# Reshaping an antibody against a bacterial putative virulence-associated protein

The target is a putative virulence-associated protein from bacteria: MTTRILDTDTLSEILKGRNAQVVARARDYGAQAGRFTITAVTVLEVVSGWQRVGRAEKVQQFLELLSNFEILPLDTQVSEVAGRIEGDLVRTGQPIGRGDVMIAGIAVFHGFPLVTGNTAHYERVQSLGYPLQLDNWKRV

The starting Fv, with heavy (HC) and light (LC) chains each numbered sequentially: VH: EVQLVQSGAEVKKPGESLKISCKGSGYTFTFYSMHWVRQAPGQRLEWMGSINTSNEKPAYNQKFKDRFVFSLDTSVSTAYLQISSLKAEDTAVYYCARLAPPPRLYWGQGTTVTVSS VL: DIQMTQSPSSVSASVGDRVTITCSASQGISFNLNWYQQKPGKAPKLLIYHSSKLESGVPSRFSGSGSGTDFTLTISSLQPEDFATYYCQYGLTVPLTFGGGTKLEIK

Computed backbone of the complex, before any changes:
Amino acid sequence: MTTRILDTDTLSEILKGRNAQVVARARDYGAQAGRFTITAVTVLEVVSGWQRVGRAEKVQQFLELLSNFEILPLDTQVSEVAGRIEGDLVRTGQPIGRGDVMIAGIAVFHGFPLVTGNTAHYERVQSLGYPLQLDNWKRV
Amino acid sequence: EVQLVQSGAEVKKPGESLKISCKGSGYTFTFYSMHWVRQAPGQRLEWMGSINTSNEKPAYNQKFKDRFVFSLDTSVSTAYLQISSLKAEDTAVYYCARLAPPPRLYWGQGTTVTVSS
Amino acid sequence: DIQMTQSPSSVSASVGDRVTITCSASQGISFNLNWYQQKPGKAPKLLIYHSSKLESGVPSRFSGSGSGTDFTLTISSLQPEDFATYYCQYGLTVPLTFGGGTKLEIK
């Protein structure tokens, strides 16, 4: 099983192509997996980022790339998992961003490892007993 | 192919110790937690606990916090269950199981432990 | 901790019968329940995950239903190879917990 979920920052690093280690790991992964897997939350975040600065052409370019990705939705069952994670984080005084919670919920629901450079936030999810495994392509 | 291969059957006397190995192959070992499950003869499955393979932190079922220790050697993709001060009631089959996507257990073949006085 | 209660503890049935096994959680667990089959001397085998999703390679006569606290495993037409013990299992967070099992005996 080779499927891994890319968070928004990891996808952005791949698309920018400036980090040689991330590019190399992405190439090796893509050769084995055939296509990248992202979330609908990442689509929201990338589109929001370009829309905020008025770059409609960048939004369109990104949308044209989406056929190259598997895009995991935030449906009702996934949203319940994400809501449980967020509620537990808040109750224990360890909040993380709403987008990170939604991505964590998708990863936990599907059981796929999450590729992220922001491991500290997602380790809070692990500490609550959720079966979330992490990979970081910026490190050896 | 994903495989969990456990060490062979053991016959022990009360008071002795043993260490069961569980070698994972065909997947990235640090991506999926490893769980240990006990089944005494003719009895139900008992979850003993797990170890998070990304940070090596164990979580034990309260019943198994005393004489049972989980550990890892990630360089050889192997999880270990160590049982000290063996008792006759430790006679059981011990399974390792990794969490598989979507979340559910994928099981090793089991290790039969017999403790007889 | 979440306690899983399974019933019946055993059932005898004939080939071709419809068999229903139930599992109750001590609190709401939504869809976070798996079902396993265990034959004597073998490791458990996954049948159903997320309450109702059939594992690849499992015959379609097996089905799961339920959400919240009450769950059902159904075998629509019992076959001789279905003689086994069946376990439900809570699996969203540790500690994971198993039901007490249901031993299915075929007459």
């Amino acid at each position: 099983m080779t499927t891994r979920i890319l968070d928004t920052d990891t996808l952005s690093e791949i698309l920018k192509g400036r980090n040689a280690q991330v590019v190399a790991r992405a190439r090796d992964y893509g050769a084995q997996a055939g296509r990248f897997t992202i979330t609908a939350v990442t689509v929201l975040e990338v589109v929001s980022g370009w829309q905020r600065v008025g770059r409609a052409e960048k939004v369109q370019q990104f949308l044209e790339l989406l056929s190259n990705f598997e895009i995991l939705p935030l449906d009702t069952q996934v949203s319940e998992v994400a809501g449980r994670i967020e509620g537990d984080l808040v109750r224990t005084g360890q909040p993380i961003g709403r987008g990170d919670v939604m991505i964590a919920g998708i990863a936990v629901f599907h059981g796929f490892p999450l590729v992220t450079g922001n491991t500290a936030h997602y380790e809070r999810v692990q500490s609550l007993g959720y079966p979330l495994q992490l990979d970081n392509w910026k490190r050896v | 192919e994903v495989q969990l291969v456990q060490s062979g059957a053991e016959v022990k006397k009360p008071g002795e110790s043993l260490k069961i190995s569980c070698k994972g192959s065909g997947y990235t070992f640090t991506f999926y937690s490893m769980h240990w499950v006990r089944q005494a003869p003719g009895q139900r499955l008992e979850w003993m606990g797990s170890i998070n393979t990304s940070n090596e932190k164990p979580a034990y079922n309260q019943k198994f916090k005393d004489r049972f220790v989980f550990s890892l050697d990630t360089s050889v993709s192997t999880a270990y269950l160590q049982i000290s001060s063996l008792k006759a009631e430790d006679t059981a089959v011990y399974y390792c199981a990794r969490l598989a996507p979507p979340p559910r257990l994928y099981w090793g073949q089991g290790t039969t432990v017999t403790v007889s006085s | 901790d979440i306690q899983m209660t399974q019933s019946p503890s055993s059932v005898s049935a004939s080939v071709g019968d419809r068999v229903t096994i139930t599992c109750s959680a001590s609190q709401g667990i939504s869809f976070n329940l798996n079902w396993y089959q265990q034959k004597p001397g073998k490791a458990p085998k996954l049948l159903i995950y997320h309450s109702s999703k059939l594992e690849s390679g499992v015959p379609s006569r097996f089905s799961g239903s339920g959400s919240g606290t009450d769950f059902t495993l159904t075998i629509s037409s019992l076959q001789p190879e279905d003689f086994a013990t069946y376990y439900c299992q809570y699996g969203l967070t540790v500690p994971l917990t198993f039901g007490g099992g249901t031993k299915l005996e075929i007459k």

All structures and binding outcomes here are computed, not measured.

## The light-chain loops and their heavy-chain partners

The first mutant carries LC T93->K. In this variant, predicted recognition of the target is better. The threonine in CDR-L3 rests against target loop residues G129 and Y130. Lysine keeps those contacts and reaches a salt bridge with target D88 on a helix, which probably outweighs the nearby positive charge of target R91. HC T53 also gains a hydrogen bond to target Q133. The swap is kept.

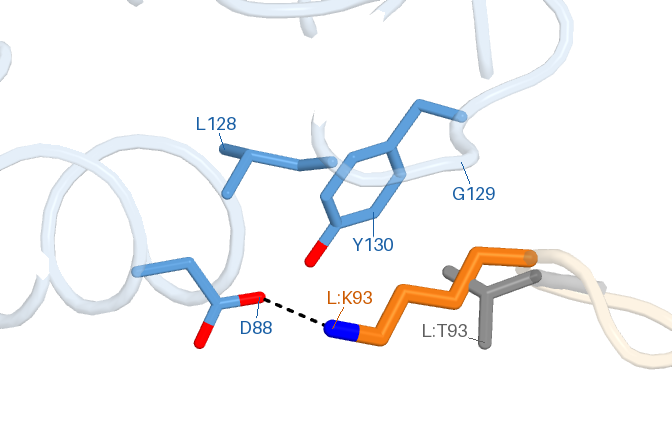
LC T93->K, with the old side chain gray, the new one orange, and target D88, L128, G129 and Y130 blue. The close-ups each come from a single predicted structure, whose polar contacts are dashed; a bond that most other predictions lack is treated as absent in the text.

Next come HC P102->R, LC L92->F and LC V94->L. The binder's modelled hold on the target is far weaker than in the best design so far. Beforehand, HC P102 grazes target F109 and H110, LC L92 leans on target Y130, and LC V94 shares a backbone hydrogen bond with target G129. The mutant has no reliable pose to explain the loss, and its swaps are dropped.

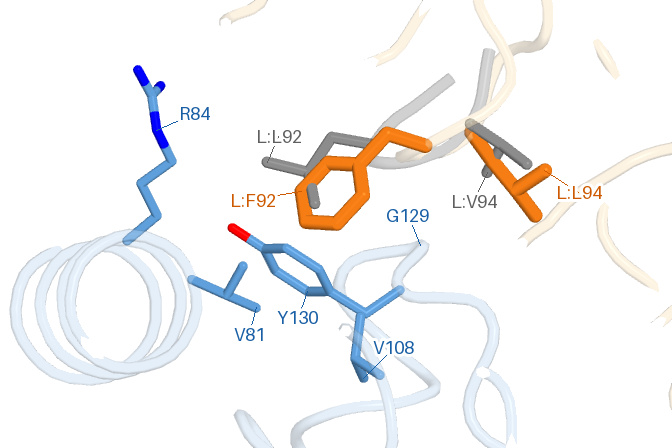
LC L92->F and LC V94->L with target V81, R84, V108, G129 and Y130.

Carrying HC S33->V, LC G28->E and LC F31->H, the binder forms a predicted interaction far weaker than that of the best design so far. HC S33 and LC G28 only brush the target, whereas LC F31 lies against target Q77 and F109. A more polar histidine may suit that patch poorly, but the mutant cannot be placed with confidence and no swap is isolated. None is kept.

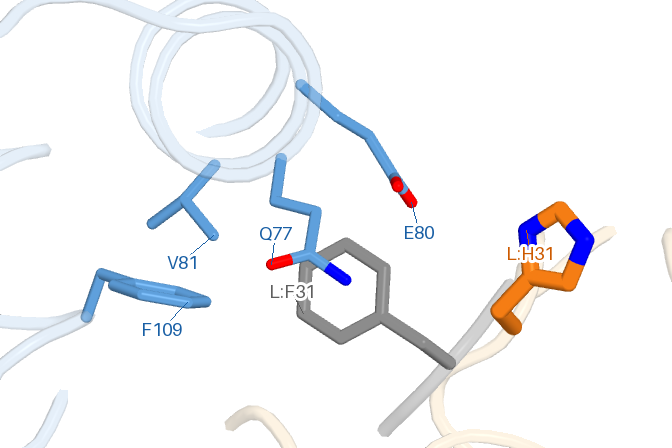
LC F31->H with target Q77, E80, V81 and F109.

## CDR-H3 and the surface around target H110

The next mutant has HC P102->R alone. Predicted binding is severely impaired. Proline makes only glancing contact with target F109 and H110, so the cost may come from loosening CDR-H3 or adding an uncompensated charge. With no dependable pose, both ideas remain guesses. The mutant is set aside.

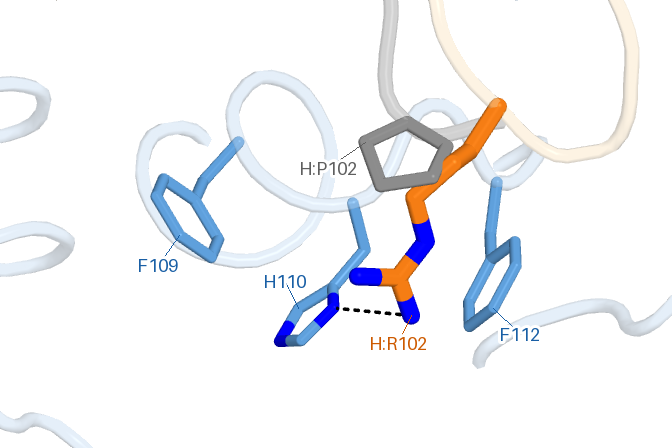
HC P102->R with target F109, H110 and F112.

Now HC P102->R comes with HC F31->I and HC L99->D. The model suggests that this leaves affinity higher than in the best design so far. HC R102 makes a backbone-to-backbone hydrogen bond with target H110. HC I31 gives up phenylalanine's contacts with target T2 and R4 and its backbone bond to Q133, and settles against target P113, Q133 and D135. HC D99 only skims target P131, where leucine sat closely.

Elsewhere, HC Y32 meets target Q133 and HC N52 bonds to target Q126, while HC T53 loses its bond and HC P101 and P103 leave target G111. The new aspartate may balance the arginine's charge, though neither companion swap is tested alone. A swap's value can evidently depend on its surroundings. All three go forward.

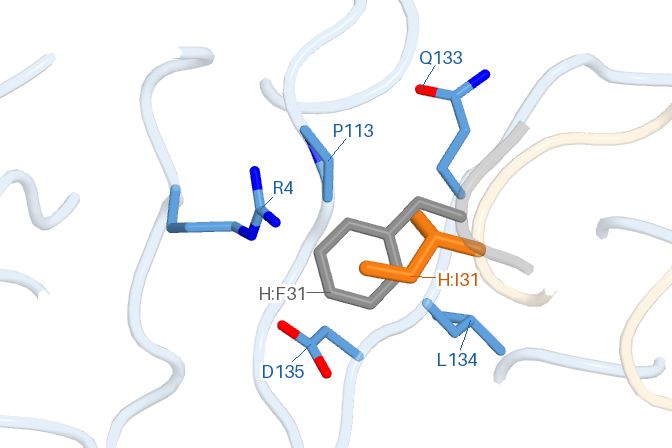
HC F31->I with target R4, P113, Q133 and D135, the old binder laid onto the new pose.

In the mutant with HC A100->D, HC P103->T and LC F31->L, computed recognition of the target is much poorer. The two HC positions lose their respective contacts with target G111 and F109, and HC R102 loses its backbone bond. LC L31 hardly reaches target Q77 and misses F109. HC P101 regains target G111, but that seems too little to offset the losses. The swaps are discarded.

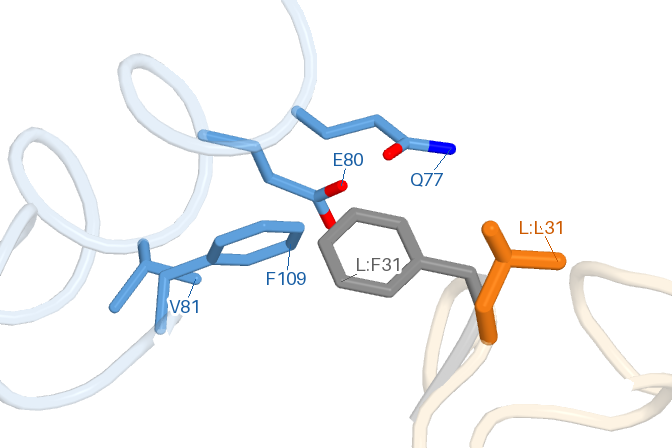
LC F31->L with target Q77, E80, V81 and F109.

## The patch around target V81, F109 and Y130

In the LC L92->F mutant, the binder's predicted hold on the target is weaker. Leucine touches target V81 and Y130, and phenylalanine keeps both while adding target V108. The contacts do not explain the decline, a reminder that touching more need not help. Leucine stays in the best design so far.

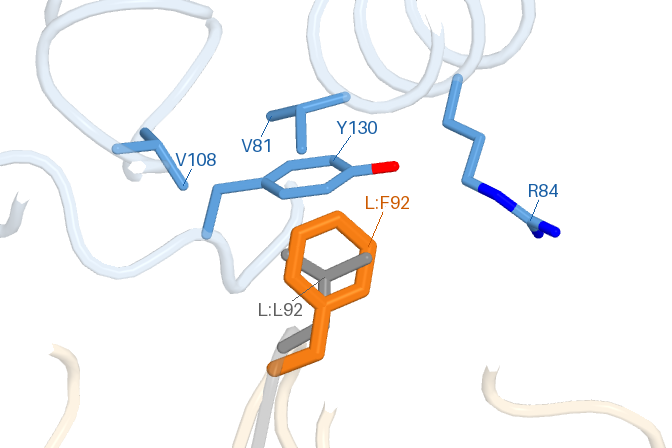
LC L92->F with target V81, R84, V108 and Y130.

With LC F31->I, LC L92->Y and LC K93->W, the binder forms a modelled interaction much weaker than that of the best design so far. No trustworthy pose emerges. Tryptophan cannot reproduce lysine's salt bridge with target D88, and isoleucine removes the ring that meets target F109, so either could contribute, as could the bulkier tyrosine. All three are left behind.

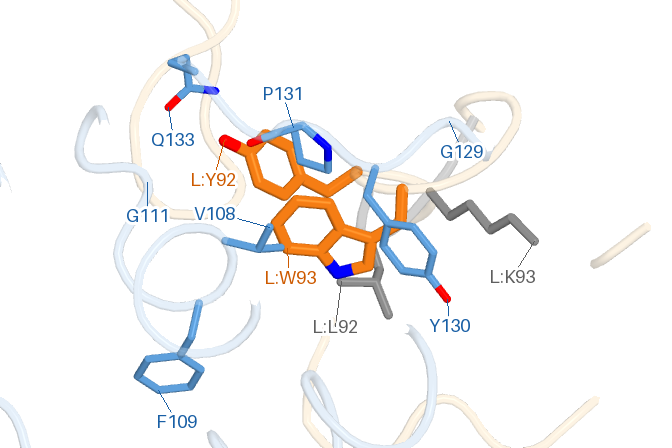
LC K93->W and LC L92->Y with target V108, F109, G129 and Y130, the mutant laid onto the earlier design's pose.

Under HC P101->L, LC F31->R and LC V94->P, predicted binding is heavily impaired. The original residues contact target F112, F109 and G129, respectively, but the mutant's placement is uncertain. Arginine brings charge to a partly nonpolar patch, and proline, which restricts the backbone and lacks an amide hydrogen, might disturb the bond to target G129. These swaps are dropped.

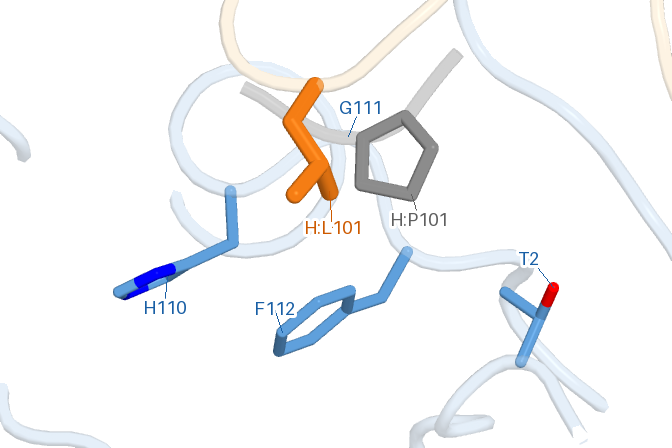
HC P101->L with target T2, H110, G111 and F112.

Another mutant combines HC P58->T, LC N32->F and LC L92->F. The model puts affinity higher than before. LC N32 has no stable contact, but its replacement lies against target V81 and R84. LC F92 adds target R84 to leucine's contacts with V81 and Y130. Since LC L92->F fares worse alone, the two rings plausibly work together on this helical surface. HC position 58 stays out of steady contact, though an indirect effect is possible. All three are kept.

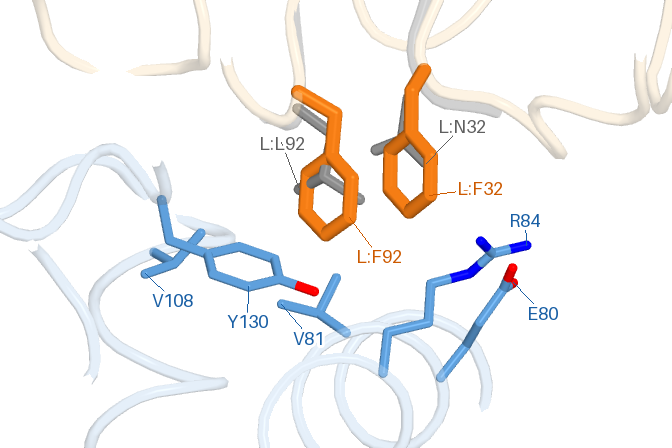
LC L92->F and LC N32->F with target E80, V81, R84, V108 and Y130.

## The heavy-chain loops near target T2 and Q133

In the mutant with HC I31->Y, HC Y32->L and LC F92->E, recognition is predicted to be far poorer. HC Y31 hydrogen-bonds to target D135, but both HC positions let go of target P113. LC E92 gains a salt bridge with target R84 and a hydrogen bond to Y130 while losing target V81. HC N52 also loses target Q126, and LC K93 loses target L128. The new polar bonds apparently cannot repay the lost nonpolar contact, and the mutant is set aside.

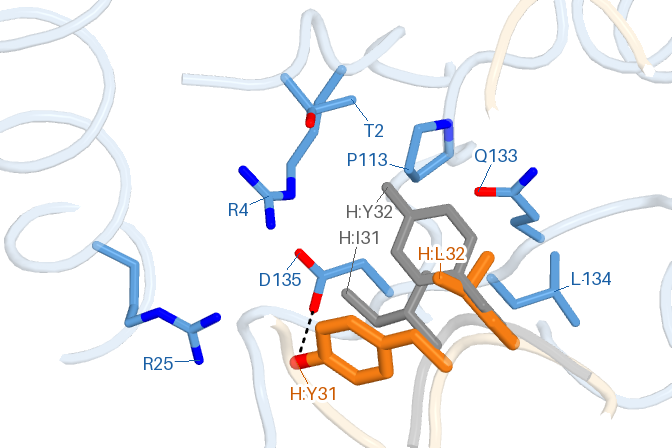
HC I31->Y and HC Y32->L with target R4, P113, Q133 and D135.

With HC S33->T, HC P101->D and LC L33->V, the binder's computed hold on the target is essentially unchanged. HC D101 retains proline's contact with target F112 and adds target T2. The other two positions have no lasting contact before or after, which fits the neutral result. The best design so far stays as it is.

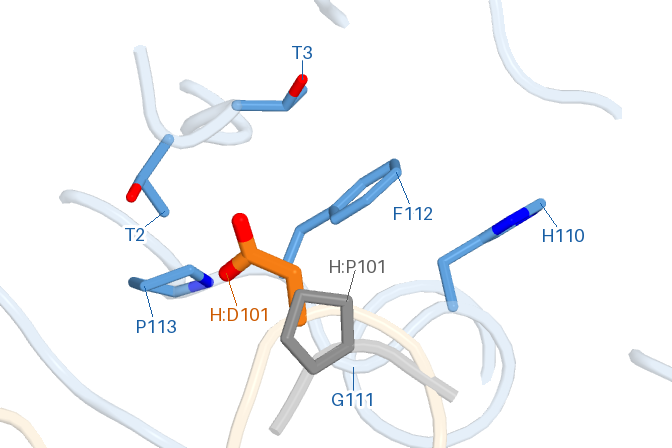
HC P101->D with target T2, T3, G111 and F112.

Carrying HC P101->D, HC R104->G and LC V94->L, the binder forms an interaction expected to be stronger than that of the best design so far. Here HC D101 leaves target F112 and hydrogen-bonds to target T2, while HC R102 loses its bond to target H110. LC L94 preserves valine's backbone bond to target G129. HC position 104 makes no steady contact either way, but glycine might let the loop position the aspartate better. The credit cannot be divided, and all three go forward.

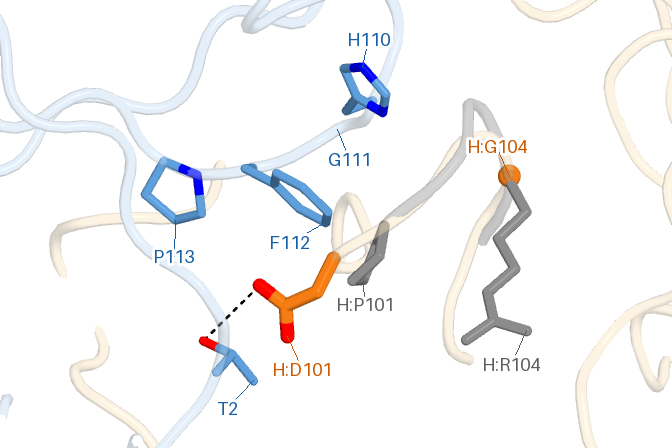
HC P101->D and HC R104->G with target T2, H110, G111 and F112.

Under HC I31->V, predicted binding is roughly preserved. The shorter valine loses target Q133 but still touches target P113 and D135, suggesting that isoleucine's extra carbon matters little. Isoleucine is retained.

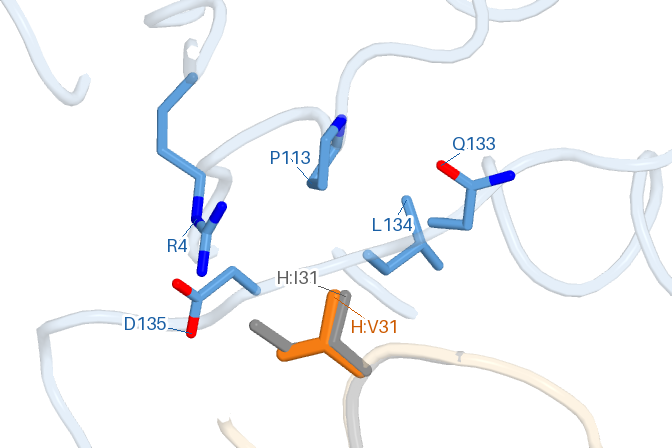
HC I31->V with target R4, P113, Q133 and D135.

## The whole interface

The best design overall is predicted to bind far better than the start. It carries HC F31->I, P58->T, L99->D, P101->D, P102->R and R104->G, with LC N32->F, L92->F, T93->K and V94->L.

Its sequence is: VH: EVQLVQSGAEVKKPGESLKISCKGSGYTFTIYSMHWVRQAPGQRLEWMGSINTSNEKTAYNQKFKDRFVFSLDTSVSTAYLQISSLKAEDTAVYYCARDADRPGLYWGQGTTVTVSS VL: DIQMTQSPSSVSASVGDRVTITCSASQGISFFLNWYQQKPGKAPKLLIYHSSKLESGVPSRFSGSGSGTDFTLTISSLQPEDFATYYCQYGFKLPLTFGGGTKLEIK

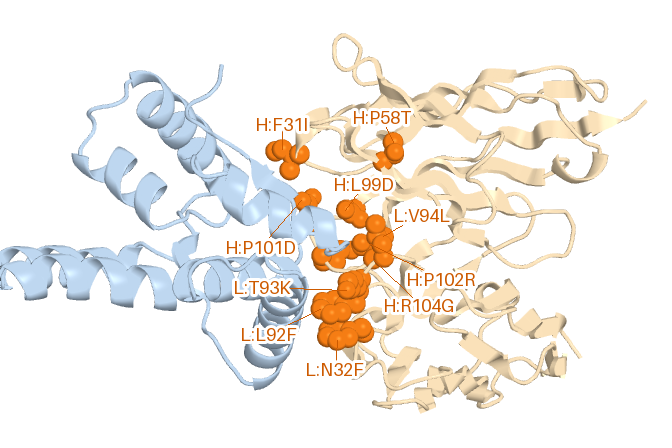
The final complex, with the target pale blue, the binder pale orange and side chains that differ from the start as orange spheres.

On the light chain, the predictions favor aromatic cover for the target's helical surface: LC F31 on target Q77 and F109, and LC F32 together with F92 on target V81 and R84. They also favor a long, positive side chain at LC 93 for target D88, and valine or leucine at LC 94, with its backbone bonded to target G129. LC S30 and H50 add contacts with target E80 and F109.

On the heavy chain, they favor a branched nonpolar residue at HC 31 beside HC Y32, both against target P113. Polar side chains at HC N52, D99 and D101 supply hydrogen bonds to target Q126, Q133 and T2, respectively.

The predictions argue against trading nonpolar contact for polar bonds, and against using HC P102->R or LC L92->F without companion swaps. They also discourage replacing LC F31: every mutant that does so fares far worse, although each carries other swaps too.